# A nanobody against an SCP2 sterol-binding domain

The target is an SCP2 sterol-binding domain-containing protein from Gammaproteobacteria: MADIDIIYKLPSVFRGESQKDLDCVIFFNMSRPMTLIIKNGEAVVEEGEPEKPTLTLAMKDDFLITLLSGKVAGMTAVMTGKLKFKGNMALAQKLSKLFDLEKL

The starting binder is a 124-residue nanobody: QVKLEESGGGSVQTGGSLRLTCAASGRTISTYDMGWFRQAPGKEREFVSGITADGSGTGYADSVKGRFTISRDNAKNTVDLQMNSLKPEDTAIYYCAARDILRKELDFGRFDYWGQGTQVTVSS

Predicted starting complex, target first:
């Protein structure tokens, strides 16, 4: 049903072999809050808000599909008000490298 | 390539105003999204404001909305940040940054060129 359920697919396209040292918590602050936990080369999605997110992303549910499709650069989305982010900028800058988004 | 130089920083009392200018050289910025970032001592660099290459879209961090206004002048090859109603928490080094819109890969928050920064100090 919901566009935000694509978040549950992110673990299946996560580039875990190249990201074994990454330890972070990404909070999707959207209509249904969801948390993506990355540790030890694995990614897991949980419902709800984490206690201490490394990075928080906020956007409308339907915009998430547009963003993940690669049609809009993330910072362009920030500059046009469609995406808000807060937290670790280095992680934000590497997000596109963490996932094989063409396989979604 | 593109060289960015910020100016207009300085000291001002709470409630005051400053206007920052980012002057670009080397290439026109007409195909670049432009942004302002800031970094206070002991904190991570944070997004302040951005403007699309054609000027049609602007964005602001929640902490500065209604107080700061970004604008660009492609003929002068500049981007300005008008900062009104300044508060002590606005104290930081402010950086101008440019992102080439012709780069087609997906990215999150990456800018290709950065200025050296200008200090803004807001005293109570």
């Amino acid at each position: 049903m919901a566009d935000i359920d694509i978040i549950y697919k992110l673990p299946s396209v996560f580039r875990g072999e190249s990201q074994k040292d990454l330890d972070c918590v990404i909070f999707f602050n959207m209509s249904r809050p969801m948390t993506l936990i990355i540790k030890n080369g694995e990614a897991v999605v949980e419902e709800g808000e984490p206690e201490k997110p490394t990075l928080t992303l906020a956007m409308k549910d339907d915009f998430l599909i547009t963003l993940l499709s690669g049609k809009v650069a993330g910072m362009t989305a920030v500059m046009t008000g469609k995406l808000k982010f807060k937290g670790n900028m280095a992680l934000a800058q590497k997000l596109s490298k963490l996932f094989d988004l063409e396989k979604l | 390539q593109v060289k960015l130089e910020e100016s207009g920083g300085g000291s001002v009392q709470t409630g005051g105003s400053l206007r920052l200018t980012c002057a670009a050289s080397g290439r026109t910025i007409s195909t670049y999204d432009m942004g302002w970032f800031r970094q206070a001592p002991g904190k991570e660099r944070e997004f302040v404001s951005g403007i699309t290459a054609d000027g049609s879209g602007t964005g602001y961090a929640d902490s500065v909305k209604g107080r700061f206004t970004i604008s660009r002048d492609n003929a002068k090859n500049t981007v300005d940040l008008q900062m009104n109603s300044l508060k002590p928490e606005d104290t930081a080094i402010y950086y101008c940054a440019a992102r080439d819109i012709l780069r087609k890969e997906l990215d999150f928050g990456r800018f290709d060129y950065w200025g050296q920064g200008t200090q803004v100090t807001v005293s109570s």

The site spans helices, strands and loops, mostly between target Ala73 and Ser96, and includes Met75, Met79, Phe85 and Gln93. All structures and outcomes here are computed, and none is measured. Numbering is sequential along each chain and follows no antibody scheme.

Each step makes one or two swaps in the reference, the best design so far. The first reference is the starting nanobody, which cannot be placed reliably on the target.

## The three CDR loops

Step 1. D33K/G50E is flagged for a possible loss of predicted affinity. The swaps reverse a charge in CDR1 and add one in CDR2. Neither design has a dependable pose, so contacts cannot explain the result, and both swaps are dropped.

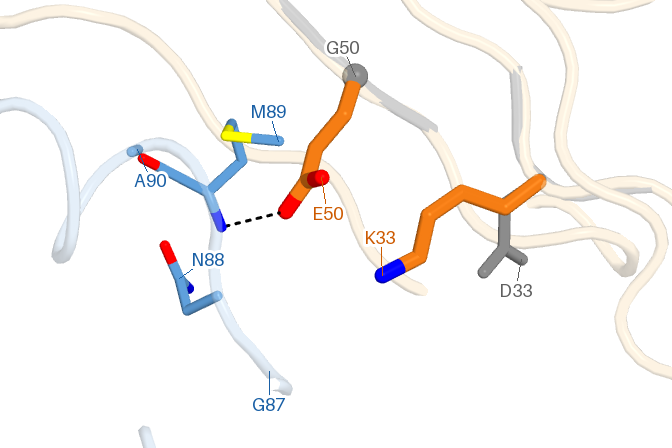
D33K/G50E near target Asn88 and Met89, with the old binder laid onto the new pose (old side chains gray, new ones orange, target residues blue). These views use one predicted model apiece and draw its polar contacts as dashes; a bond that most other predictions lack is treated as absent in the text.

Step 2. Edited by D33F, the binder is expected to bind less strongly. An aromatic ring in place of the CDR1 carboxylate leaves the placement uncertain, and Asp33 stays.

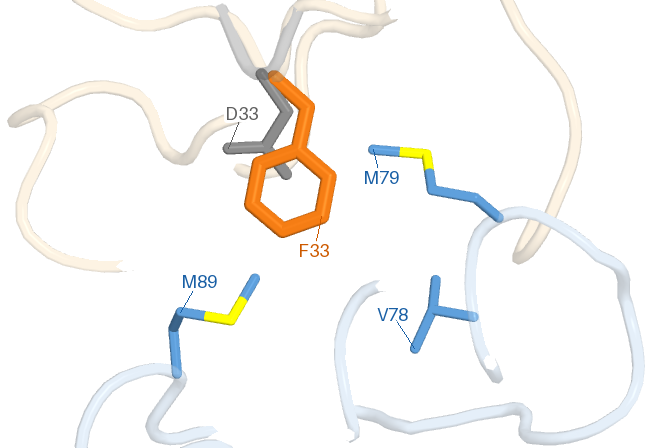
D33F near target Val78, Met79 and Met89, with the old binder laid onto the new pose.

Step 3. What D107Y produces is weaker predicted binding. This swap trades an acid for an aromatic in CDR3, again with no trustworthy pose to interpret. The binder keeps Asp107.

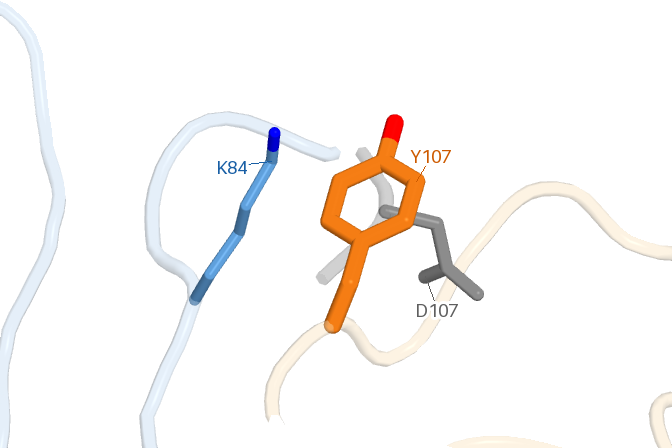
D107Y near target Lys84, with the old binder laid onto the new pose.

## CDR3 from position 105 to 110

Step 4. Benchmarked against the reference, E105N/R110L ranks higher for predicted binding, and a well-defined pose appears. Binder Asn105 makes a backbone-to-backbone hydrogen bond with target Gly74, while binder Leu110 only grazes target Gln93. Shedding two long, charged side chains may help CDR3 settle onto a largely nonpolar surface, though this step cannot divide the credit. Both swaps enter the reference.

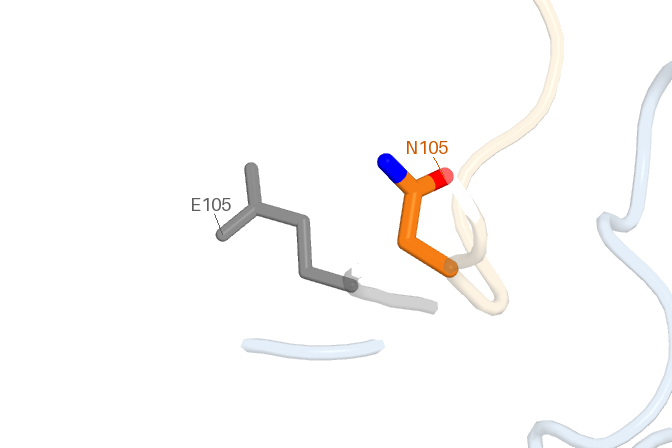
E105N, with no target residue close enough to be drawn.

Step 5. If N105L/F108M is made, the binder is predicted to bind worse. In the reference, Phe108 sits in a pocket formed by target Leu57, Gly74, Met75, Leu83, Phe85, Ala92 and Leu95, and its backbone bonds to those of target Ala92 and Gln93. The variant has no reliable pose and is discarded. Flexible methionine may anchor the loop less well, but Leu105 could also be responsible.

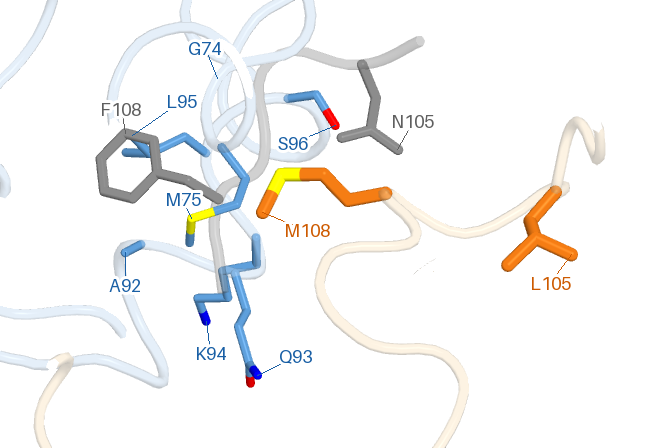
N105L/F108M laid onto the earlier pose, near target Gly74, Met75 and Leu95.

Step 6. Owing to F108Q, the modelled complex weakens, and its pose becomes uncertain. A polar amide probably finds too few hydrogen-bond partners among the pocket's hydrophobic side chains. The reference stands.

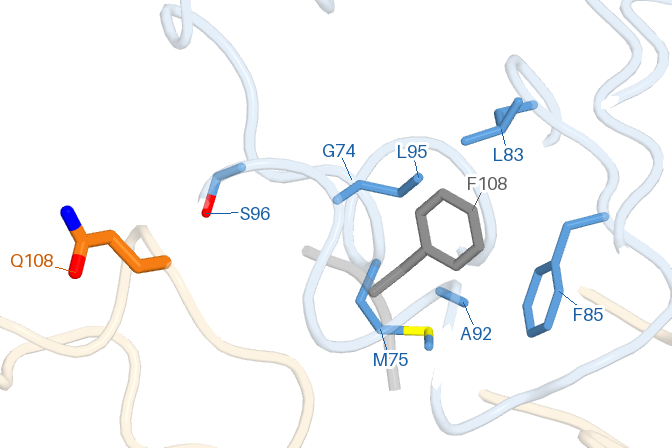
F108Q laid onto the earlier pose, near target Leu83, Phe85 and Leu95.

## The CDR2 backbone and the pocket

Step 7. T58A is flagged as possibly neutral for predicted affinity. Thr58 in CDR2 shares a backbone hydrogen bond with target Met79, whereas Ala58 only brushes that residue. The bond thus seems to contribute little, but the swap brings no clear gain and is not kept.

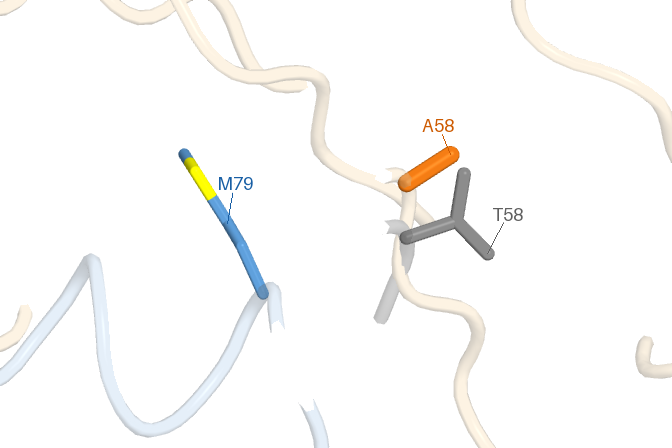
T58A beside target Met79.

Step 8. With D107S/F108T, the binder is expected to bind less strongly. Its Asp107 lies against target Gln93, Lys94 and Ser96, hydrogen-bonding to target Ser96 and to the backbone of target Leu95 and Ser96. Serine may be too short to reproduce those bonds, and threonine too small and polar for the pocket. Either could explain why the variant loses its defined pose, and neither is retained.

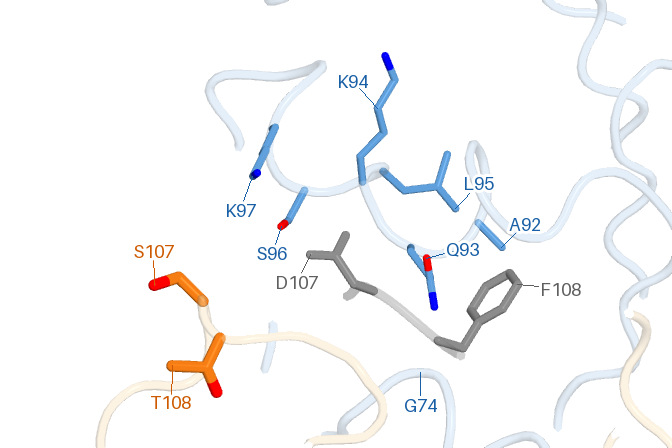
D107S/F108T laid onto the earlier pose, near target Gln93, Lys94, Leu95 and Ser96.

Step 9. G59D/F108W produces weaker predicted binding, with no dependable placement. Gly59 in the reference's CDR2 forms a backbone bond with target Met79. Aspartate may restrict that backbone, or tryptophan may overfill the pocket. The two effects cannot be separated, and the pair is dropped.

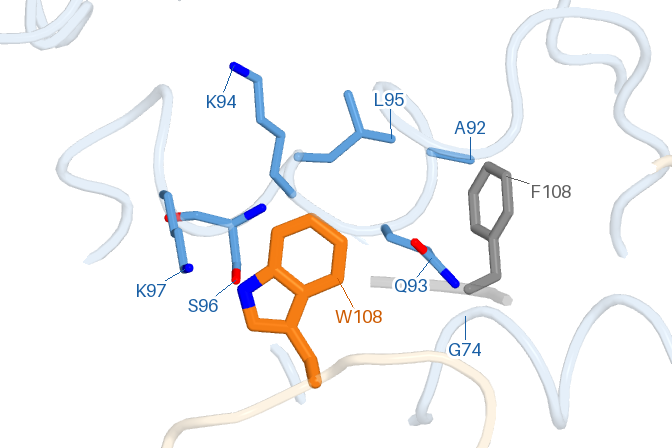
F108W laid onto the earlier pose, near target Gly74, Ala92 and Leu95.

Step 10. Compared with the reference, F108L ranks far higher for predicted binding. Leucine keeps both backbone bonds and still nestles against target Gly74, Leu83, Phe85, Ala92 and Leu95, although it gives up target Leu57 and Met75 in this model. Elsewhere, binder Lys104 gains contact with target Ala73. The pocket contacts shrink, so the likely advantage is fit: a compact, branched hydrophobe may seat with less strain than a ring. Leu108 is carried forward.

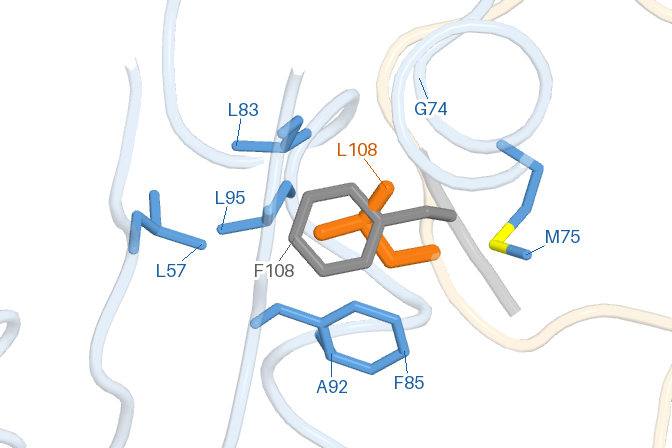
F108L among target Leu57, Met75, Leu83, Phe85 and Leu95.

## The flanks of CDR3

Step 11. If I101S is made, the binder is predicted to bind better. Neither side chain makes lasting contact with the target, so contacts do not explain the gain. Serine may simply suit the solvent or the loop's shape better. It joins the reference.

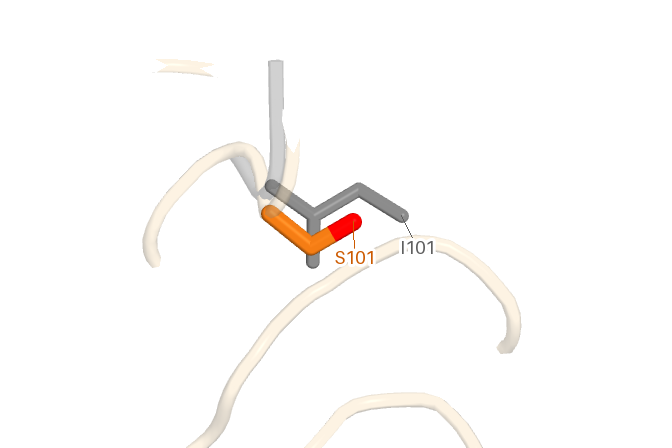
I101S, with no target residue near enough to be shown.

Step 12. Owing to R99P/N105D, the modelled complex weakens sharply. Binder Arg99 rests on target Met75, a contact that proline loses. Asp105 keeps the backbone bond to target Gly74 and adds contact with target Ser96. The wider interface also shifts: among other changes, binder Asp33 leaves target Met79 for a hydrogen bond to target Thr76, and binder Glu44 loses target Asn88. Proline may distort the base of CDR3, but it is not tested alone. Both swaps are rejected.

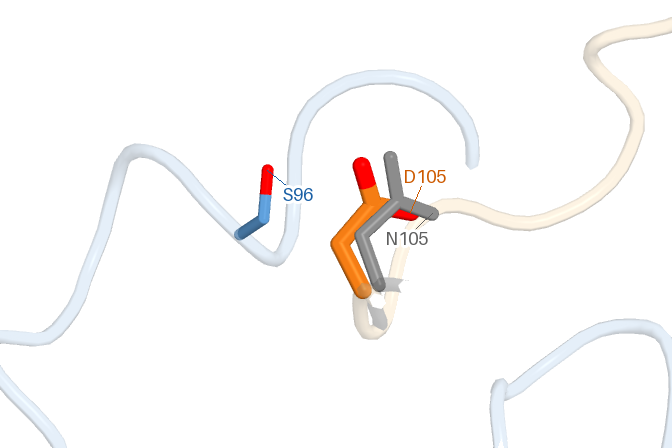
N105D beside target Ser96.

## Around the target's methionines

Step 13. T52V/F111W is flagged for a large loss of predicted affinity. In CDR2, Thr52 skims target Met79 and Thr80, while Val52 presses on Met79. In CDR3, Trp111 meets target Met75 and Met79 just as Phe111 does. These contacts show no obvious defect, although the larger ring or the missing hydroxyl could be costly. The reference is unchanged.

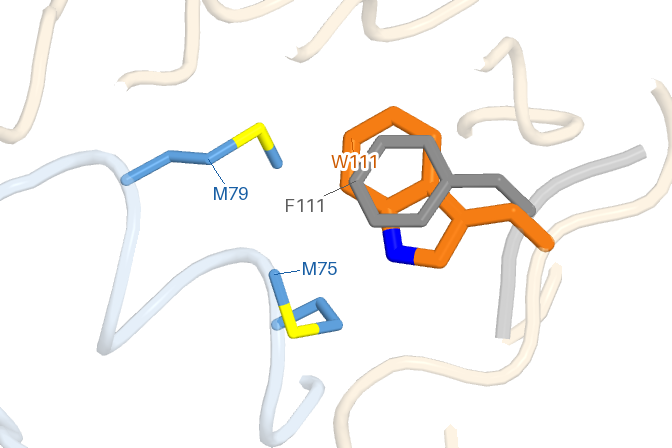
F111W beside target Met75 and Met79.

Step 14. Edited by G50S, the binder is expected to bind less strongly. Serine turns a glancing CDR2 contact with target Met79 into a firm one, and binder Thr52 also closes on that methionine. However, framework Phe47 loses target Met75, and binder Phe111 loses target Met79. Even a small side chain here seems to displace more useful aromatic packing, and Gly50 stays.

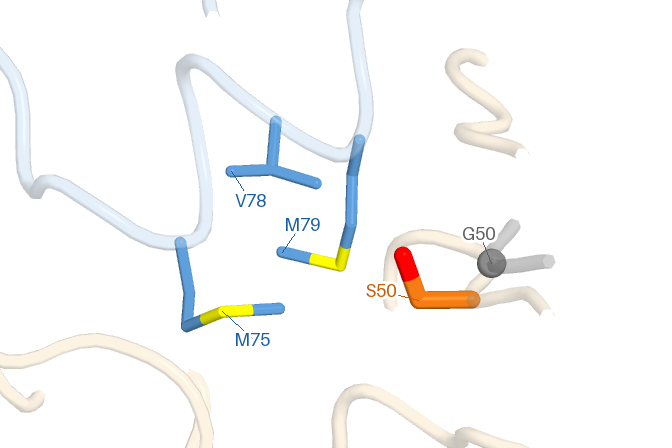
G50S near target Met75, Val78 and Met79.

Step 15. What G109L produces is much weaker predicted binding. The backbone of Gly109 in CDR3 hydrogen-bonds to target Gln93. Leucine exchanges that bond for packing against target Met75, Phe85 and Met89. Meanwhile, the binder's framework residues Phe37, Glu44 and Phe47 lose target Met89, Asn88 and Phe85, respectively. The new side chain appears to wedge the framework away from the target, and it is not kept.

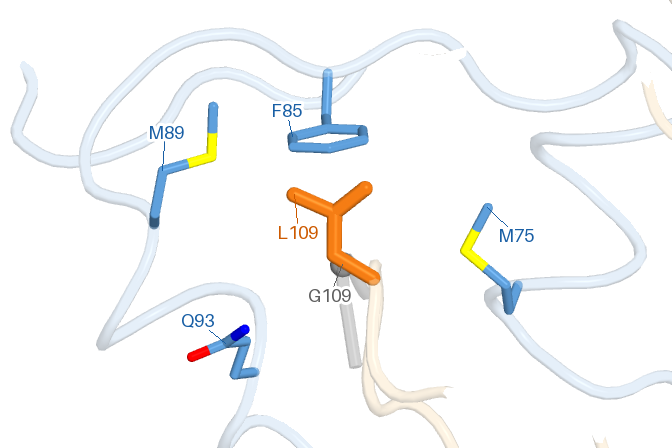
G109L among target Met75, Phe85, Met89 and Gln93.

Step 16. Set against the reference, D33R ranks far lower for predicted binding. Asp33 in CDR1 touches target Met79. Arginine also reaches target Met75, while binder Arg99 loses its own contact there. Crowding or repulsion between the two arginines is a plausible cause. Asp33 remains.

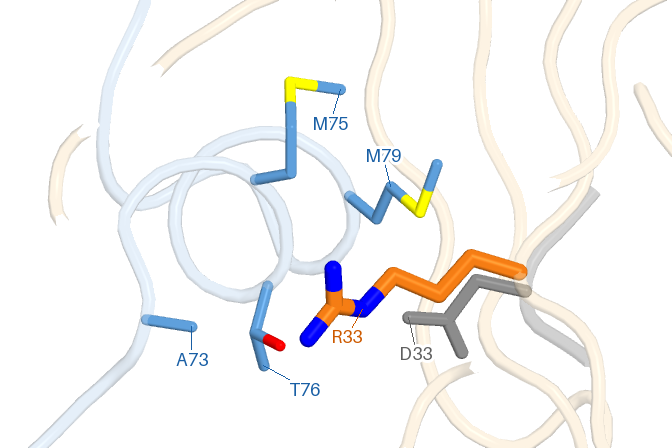
D33R near target Ala73, Met75, Thr76 and Met79.

## CDR3 beside target Gly74

Step 17. If N105E is made, the binder is predicted to bind better, and the variant becomes the reference. The backbone bond to target Gly74 persists and binder Lys104 loses target Ala73, so the contacts offer no clear reason. The swap restores the starting glutamate. This suggests that R110L drove the gain in step 4, although the loop has since changed at other positions.

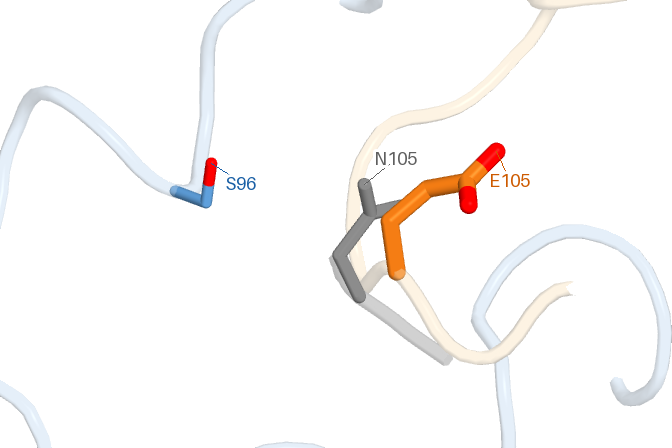
N105E near target Ser96.

## The whole interface

The best design carries I101S/F108L/R110L, has a confidently modelled interface and ranks far above the start for predicted binding: QVKLEESGGGSVQTGGSLRLTCAASGRTISTYDMGWFRQAPGKEREFVSGITADGSGTGYADSVKGRFTISRDNAKNTVDLQMNSLKPEDTAIYYCAARDSLRKELDLGLFDYWGQGTQVTVSS

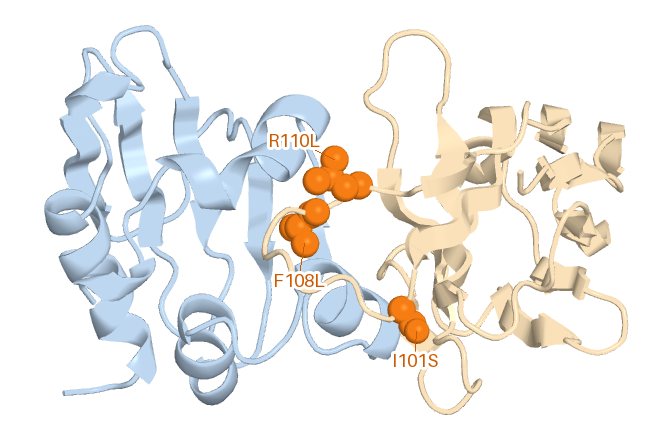
The final complex, with the target pale blue, the binder pale orange and side chains that differ from the start as orange spheres.

The predictions favor a binder anchored through CDR3. Leucine is the best residue tried at position 108, in the pocket lined by target Met75, Leu83, Phe85 and Leu95. Beside it, hydrophobic Leu106 covers target Leu67 and Leu95, Asp107 supplies hydrogen bonds around target Ser96, and Gly109 and Leu110 meet target Gln93. Serine is preferred to isoleucine at binder position 101, and glutamate to asparagine at 105, for reasons the contacts leave open.

Around this anchor, the binder's aromatic Phe37, Phe47 and Phe111 cover the target's methionines, helped by Asp33 and Arg99. The CDR2 backbone bonds to target Met79, and framework Asp62 forms a salt bridge with target Lys84.

The predictions disfavor a polar amide at binder position 108, larger residues in place of Asp33 or Asp107, and added side chains at Gly50 or Gly109. R99P/N105D and T52V/F111W are disfavored as pairs. On this surface, extra contact appears to be a poor trade when it displaces packing already in place.